Mutational analysis of a nanobody against a histidine kinase domain-containing protein

The starting design was a nanobody modelled against the β-strands of a histidine kinase domain-containing protein from the Terrabacteria group.

Target: MEPTLFRIIQEAMNNARKHARAKNVEVAVAFQPHAVSAIVRDDGVGFDVAAAEGRLDSGRHLGMISMRERAELEKGRLEIRSQIGKGTEVRVSFEH

Starting nanobody: EVQLVESGGGLVQAGGSLRLSCVASGITFDGFLHAWYRQPPGNERDWVATINFDRTSYADSVKGRFTVSRDNAKNTLYLQMNSLEPEDTATYYCWDFSDRIWGQGTLVTVSS

Co-folded model of the target and the binder:
């Protein structure tokens, strides 16, 4: 759980630096009795999530697959929200 | 500007019910980690209930009596409180994780 959460945060931060060229990245974690959740938000270039998921060769597509697979292995839920010009948010929650 | 405004608090007798509302402006209640907390007089703020995506969870002290829900059309988070007890007396706060925003609170007083 904790290692998986940290790896997802790391990947989202790497995407912000490498692909989004973001000036600012915000990371927040919430601990609640039944769950741990995190958000990684950047102010980078953003992207079209649906289009990127359709492109098997893109580095961004592979990064999204990796984060989703890490979340699924722990029965977590992950959502990626992004829009060109509006930055990217990665949201993840693990229940226990 | 982002703002959460709670309402629906008041004085109610033990065994009664209240429905609290939290209306958001400047953000959308989109289902990612919204919660109710309460602060009893002279005590620290305690977690009450969470709605996260399509899942809900509750503190043991309110489980079965309280229900959290949201109405996307009205951008409103609700807390239905049934079978109220004097120990439920508190100021109730709405919370949004994505922007770490608290409401100003609404006072609930449950009398014997």
């Amino acid at each position: 759980m904790e290692p998986t959460l940290f790896r997802i945060i790391q990947e989202a931060m790497n995407n912000a630096r490498k692909h989004a060229r973001a000036k600012n990245v915000e990371v927040a974690v919430a601990f609640q009795p039944h769950a741990v959740s995190a958000i990684v938000r950047d102010d980078g270039v953003g992207f079209d999530v649906a289009a990127a998921e359709g492109r098997l060769d893109s580095g961004r597509h592979l990064g999204m697959i990796s984060m989703r697979e890490r979340a699924e292995l722990e029965k977590g839920r992950l959502e990626i929200r992004s829009q060109i010009g509006k930055g990217t948010e990665v949201r993840v929650s693990f229940e226990h | 500007e982002v703002q959460l405004v709670e309402s629906g608090g008041g004085l109610v007798q033990a065994g009664g019910s209240l429905r609290l509302s939290c209306v958001a402006s400047g953000i959308t209640f989109d289902g990612f980690l919204h919660a109710w907390y309460r602060q009893p007089p002279g005590n620290e703020r305690d977690w009450v209930a969470t709605i996260n995506f399509d899942r809900t969870s509750y503190a043991d002290s309110v489980k079965g009596r309280f229900t959290v829900s949201r109405d996307n059309a009205k951008n409103t988070l609700y807390l239905q409180m049934n079978s109220l007890e004097p120990e439920d007396t508190a100021t109730y706060y709405c919370w949004d994780f994505s922007d770490r925003i608290w409401g100003q609170g609404t006072l609930v007083t449950v009398s014997s």

In CDR3, F97 lay across target A28–A30 and S37–I39, while D99 and R100 formed salt bridges with target R41 and E26, respectively. In CDR1, F32 rested on target I39 and R91, and D30 paired with target R81 and R91. CDR2 reached target Q32, R77, E79, S93 and E95, and framework W47 covered the target loop at P33 and H34.

Numbering is sequential along each chain and follows no antibody scheme. All structures and binding effects were computed with a model rather than measured.

1. The first candidate, Y58→H with S98→P, was predicted to improve binding, and both mutations were kept. Position 58 gave up a marginal contact with target H34, while proline preserved the backbone hydrogen bond to target R41. The contacts did not explain the gain, although proline may have stiffened CDR3.

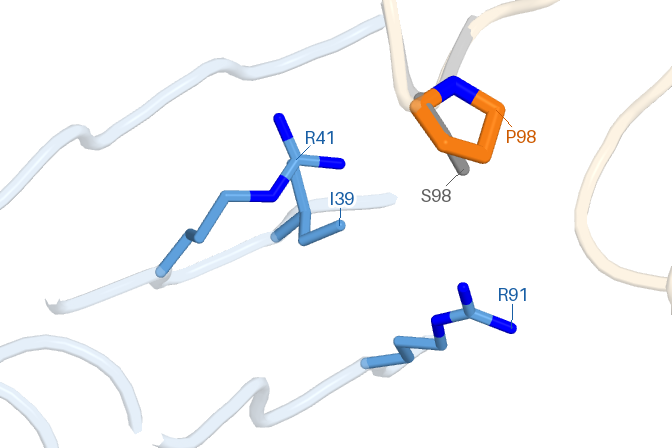
S98→P near target I39, R41 and R91, with the old side chain gray, the new one orange and target residues blue. Only one of the repeated predictions is pictured each time, with dashes for its possible hydrogen bonds; the text counts only contacts that most of the models share.

2. Combining F97→L and R100→N was predicted to weaken binding greatly. F97 had covered the target patch around A30 and I39, and R100 had paired with target E26. The candidate could not be placed reliably, so the cost of removing the ring could not be separated from that of removing the charge.

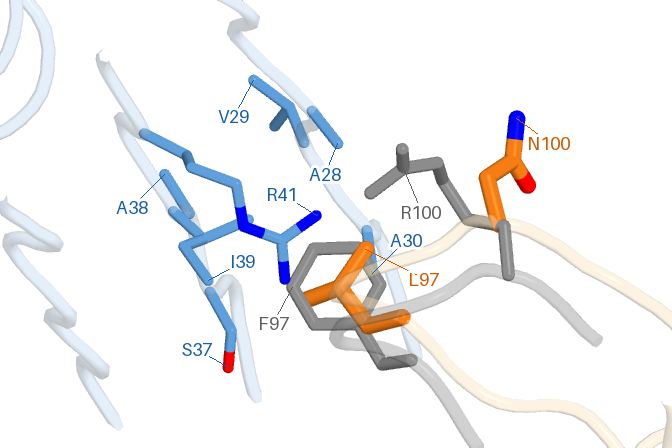
F97→L and R100→N with target A28–A30, S37–I39 and R41.

3. H34→E with N52→L gave a better predicted binder, which became the best design so far. Leucine exchanged a hydrogen bond to target S93 for packing against S93 and E95, suggesting that a nonpolar side chain suited this polar surface. Binder position 34 made no stable contact before or after, and D99 lost its salt bridge to target R41. Neither mutation could be credited alone.

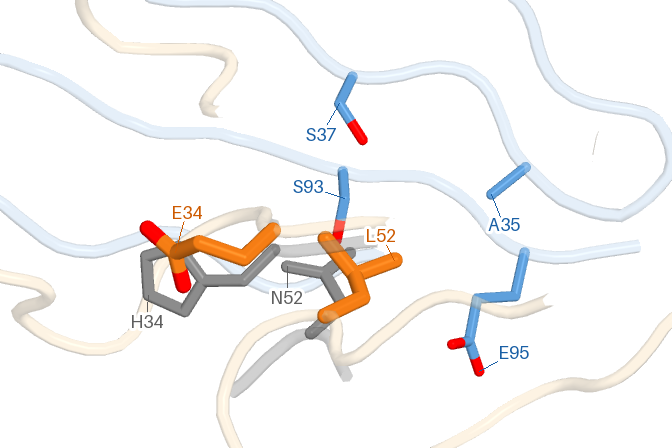
N52→L and H34→E with target A35, S37, S93 and E95.

4. F32→L and R100→N together were expected to hurt considerably. Where phenylalanine had spanned target S37–I39, R91 and V92, the smaller leucine reached only R91. Asparagine, short and neutral, lost the salt bridge to target E26 and the packing against A28. Both losses plausibly contributed.

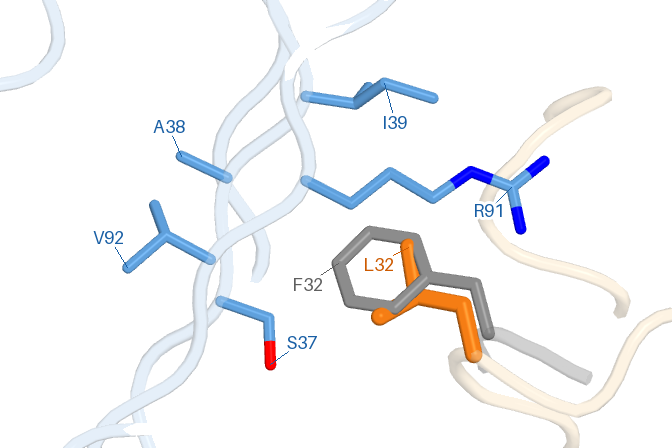
F32→L beside target S37–I39, R91 and V92.

5. With F97→W and R100→H, the nanobody was much less likely to bind, by the model. Tryptophan covered the same target residues as phenylalanine, but histidine made no lasting contact in place of the bridge to target E26. Among other shifts, binder W95 left target A30 and binder D54 left target R77, perhaps as the interface adjusted to the larger ring.

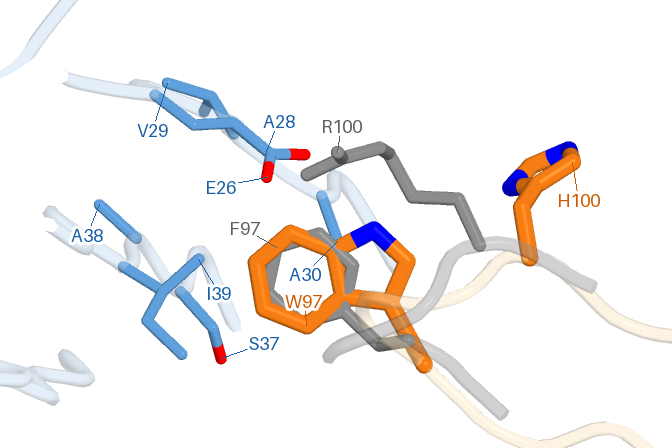
F97→W and R100→H with target E26, A28–A30 and S37–I39.

6. The pair D30→P and L33→A was predicted to impair binding. Proline removed the salt bridges to target R81 and R91, whereas alanine gave up only glancing contacts with target A30, Q32 and S37. The lost charge pairing seemed the likelier cause, and a new backbone hydrogen bond from binder G31 to target R91 apparently did not compensate.

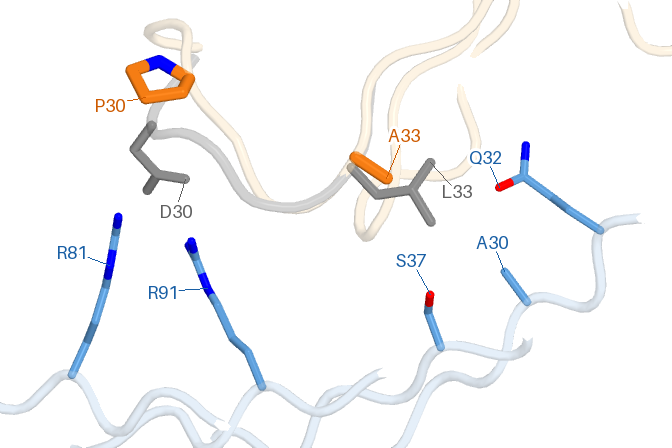
D30→P and L33→A with target A30, Q32, S37, R81 and R91.

7. A35→T with F97→L produced a poorer predicted binder. Threonine gained a hydrogen bond to target Q32, but leucine no longer reached target V29, and binder F32 withdrew from target S37, I39 and V92. The ring at position 97 may therefore have supported neighbouring packing as well as its own.

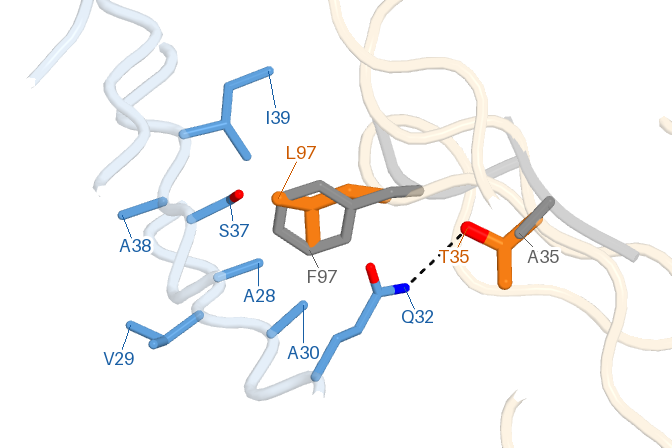
F97→L and A35→T with target A28–A30, Q32 and S37–I39.

8. Introducing L52→S and P98→E was expected to hurt. Serine traded packing against target S93 and E95 for a hydrogen bond to S93, like that of the original asparagine. Glutamate kept the backbone bond to target R41. The result was consistent with a preference for nonpolar bulk at 52, rigidity at 98, or both.

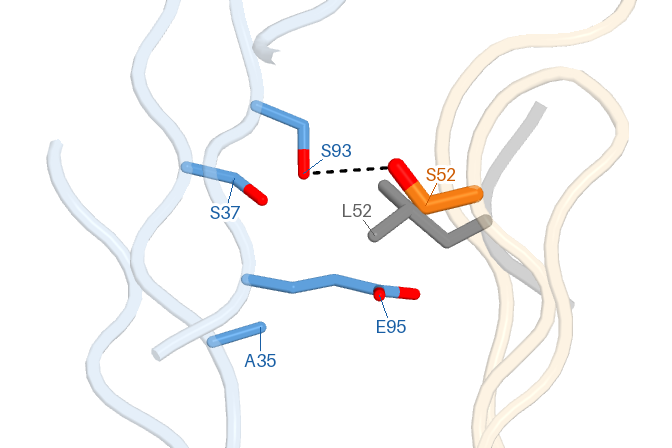
L52→S beside target A35, S37, S93 and E95.

9. The candidate carrying D30→F and L52→V was a far poorer predicted binder, with no dependable binding orientation. Phenylalanine could not supply the charge that had paired with target R81 and R91, and valine offered less reach toward target S93 and E95, but these explanations rested on chemistry alone.

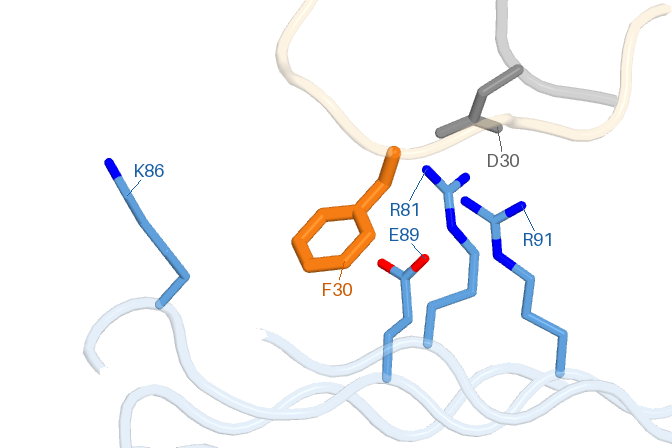
D30→F, laid onto the earlier design's pose, near target R81, K86, E89 and R91.

10. L52→I with R100→H left predicted binding essentially unchanged and was not adopted. Isoleucine only grazed target Q32, A35, S37 and S93, while histidine replaced the salt bridge to target E26 with a hydrogen bond. Unless opposing effects cancelled, both positions tolerated some change when 52 stayed aliphatic and 100 still engaged that glutamate.

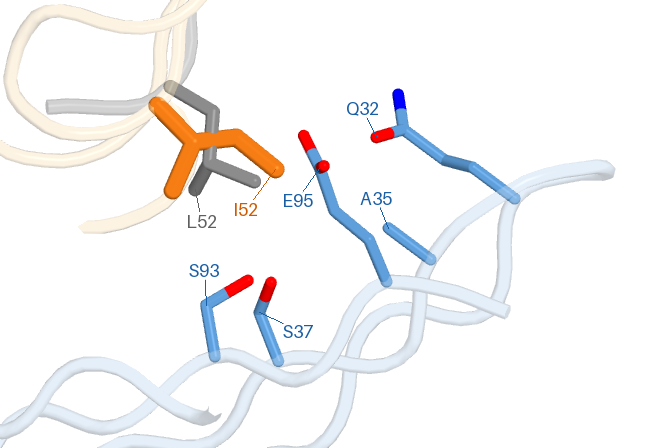
L52→I among target Q32, A35, S37, S93 and E95.

11. Together, L33→F and A35→Y were predicted to impair binding severely. Both original residues had lightly touched target Q32, and the model found no convincing arrangement for their replacements. There may have been too little room for two aromatic rings.

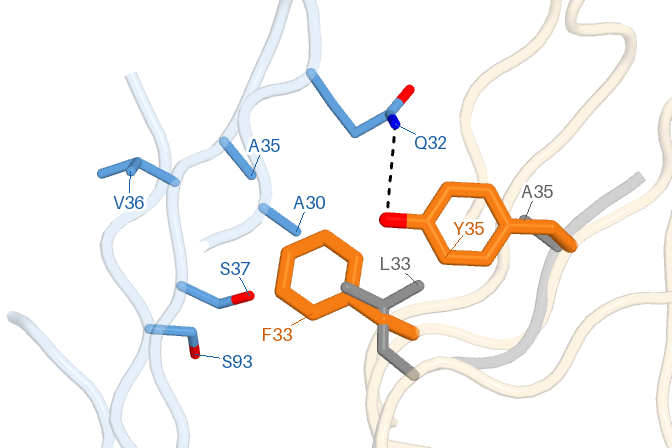
Binder L33→F and A35→Y near target A30, Q32 and A35–S37.

12. Pairing F32→L with L33→F made binding much less likely, by the model. The swap removed the ring that had covered target S37–I39, R91 and V92 and put one at a position of marginal contact. No reliable complex emerged, which suggested that the ring could not simply be moved along CDR1.

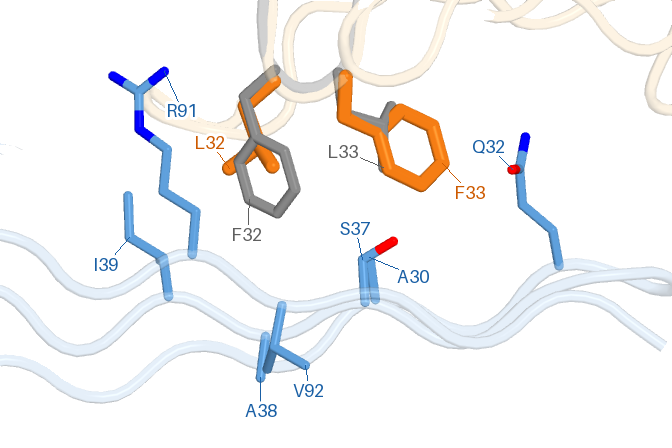
F32→L and L33→F with target Q32, S37–I39, R91 and V92.

13. T56→P and D99→E were predicted to strengthen binding and were carried forward in the best design so far. Aspartate had scarcely reached target R41, whereas glutamate, one methylene longer, formed a salt bridge. Position 56 stayed off the target, though proline may have shaped CDR2, where F53 gained contact with target S93 and D54 lost its bridge to target R77. The restored bridge was a plausible cause but was not tested alone.

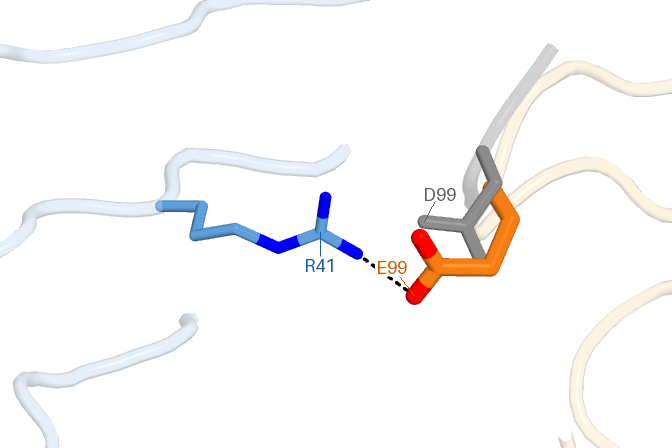
D99→E beside target R41.

14. F32→I combined with F53→K was expected to hurt greatly. Isoleucine kept target R91 but lost I39 and V92. F53 had lain against target R77, E79 and R91–S93, of which lysine retained only the like-charged R77. Broad rings appeared to cover these strands better than either replacement.

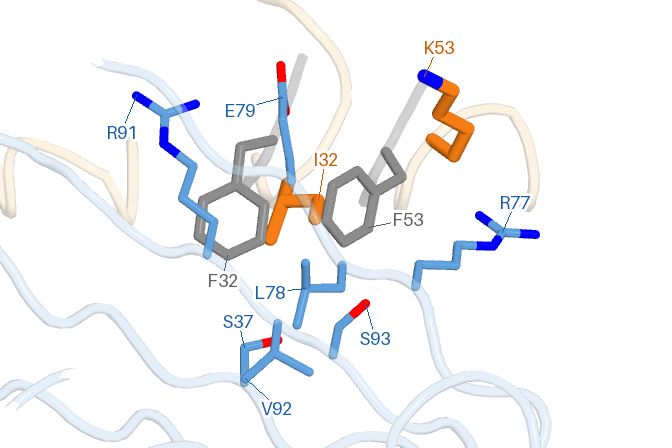
F53→K and F32→I with target S37, R77–E79 and R91–S93.

15. L33→Q with L52→W yielded a much poorer predicted binder. Glutamine formed hydrogen bonds to target Q32 and S37, and tryptophan added packing against target H34 and A35 and a hydrogen bond to E95. However, binder T50 lost its hold on target Q32, and binder F53 left target S93. The new contacts may have displaced more useful ones.

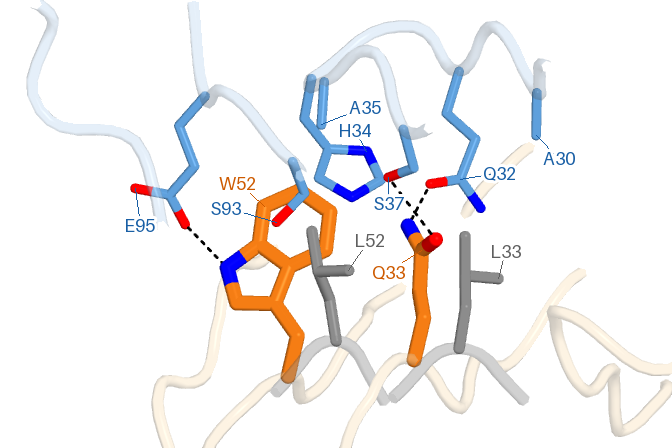
L52→W and L33→Q with target Q32, H34, A35, S37, S93 and E95.

16. The mutations F32→E and A35→L were predicted to weaken binding sharply, leaving the nanobody's placement uncertain. Glutamate was probably a poor substitute for a ring on hydrophobic target I39 and V92, despite the nearby R91, and leucine may have crowded target Q32.

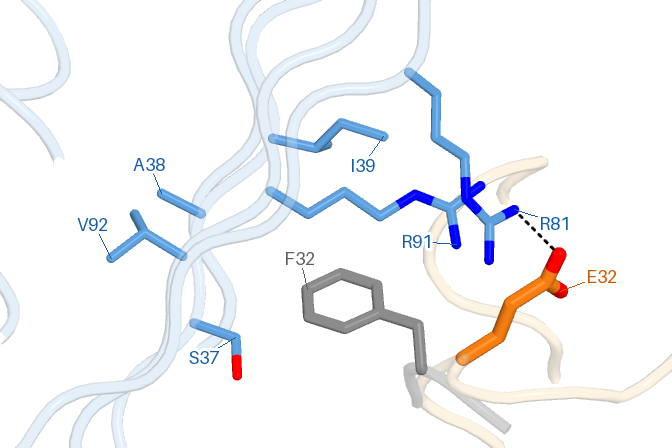
F32→E near target S37–I39, R81, R91 and V92.

17. With L33→I and P98→T, the candidate was less likely to bind, by the model. Isoleucine still only brushed target Q32 and S37, and threonine kept proline's contacts with target I39 and R41. These contacts explained little, but elsewhere binder W95 lost target A30 and binder D30 approached the like-charged target E89, either of which may have mattered.

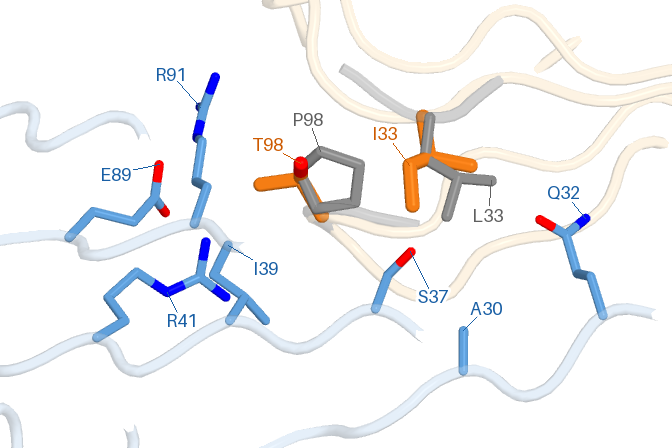
P98→T and L33→I with target Q32, S37, I39, R41 and E89.

18. L33→F with A35→R was predicted to impair binding heavily. Both mutations enlarged residues that had just reached target Q32. Crowding was again a reasonable inference, although no trustworthy structure was available to show it.

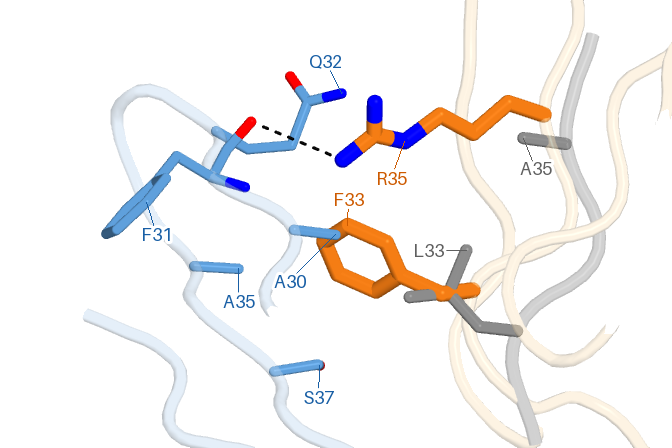
Binder L33→F and A35→R near target A30–Q32, A35 and S37.

The best design overall was candidate 13, which carried H34→E, N52→L, T56→P, Y58→H, S98→P and D99→E. It was a far better predicted binder than the starting nanobody, and its interface was modelled with confidence.

Final nanobody: EVQLVESGGGLVQAGGSLRLSCVASGITFDGFLEAWYRQPPGNERDWVATILFDRPSHADSVKGRFTVSRDNAKNTLYLQMNSLEPEDTATYYCWDFPERIWGQGTLVTVSS

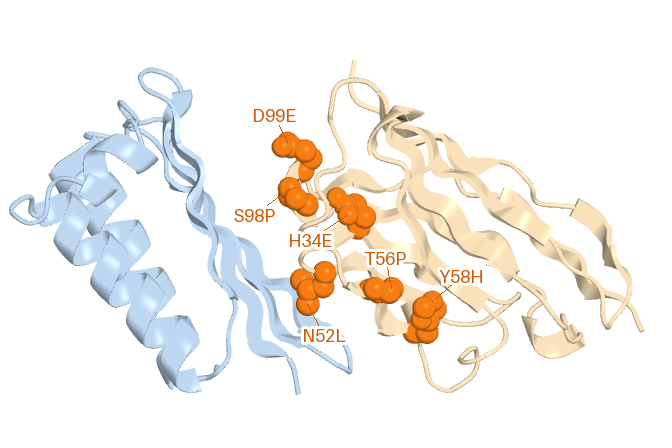
The final complex, with the target pale blue, the binder pale orange and side chains that differ from the start as orange spheres.

Because mutations came in pairs, preferences at single positions remained inferences. The predictions favored phenylalanine at three binder positions: 97 over target A28–A30 and S37–I39, 32 over target I39, R91 and V92, and 53 over target R77, E79 and R91–S93. Around these rings they favored complementary charges, with binder D30 facing target R81 and R91, E99 reaching target R41, and R100, or possibly another hydrogen-bond donor, meeting target E26. A leucine-sized aliphatic residue at 52, proline at 98 and an intact hydrogen bond from T50 to target Q32 accompanied the better designs. The predictions disfavored replacing the phenylalanines, removing the charge at 30, or adding bulk at binder positions 33 and 35, even where new hydrogen bonds formed.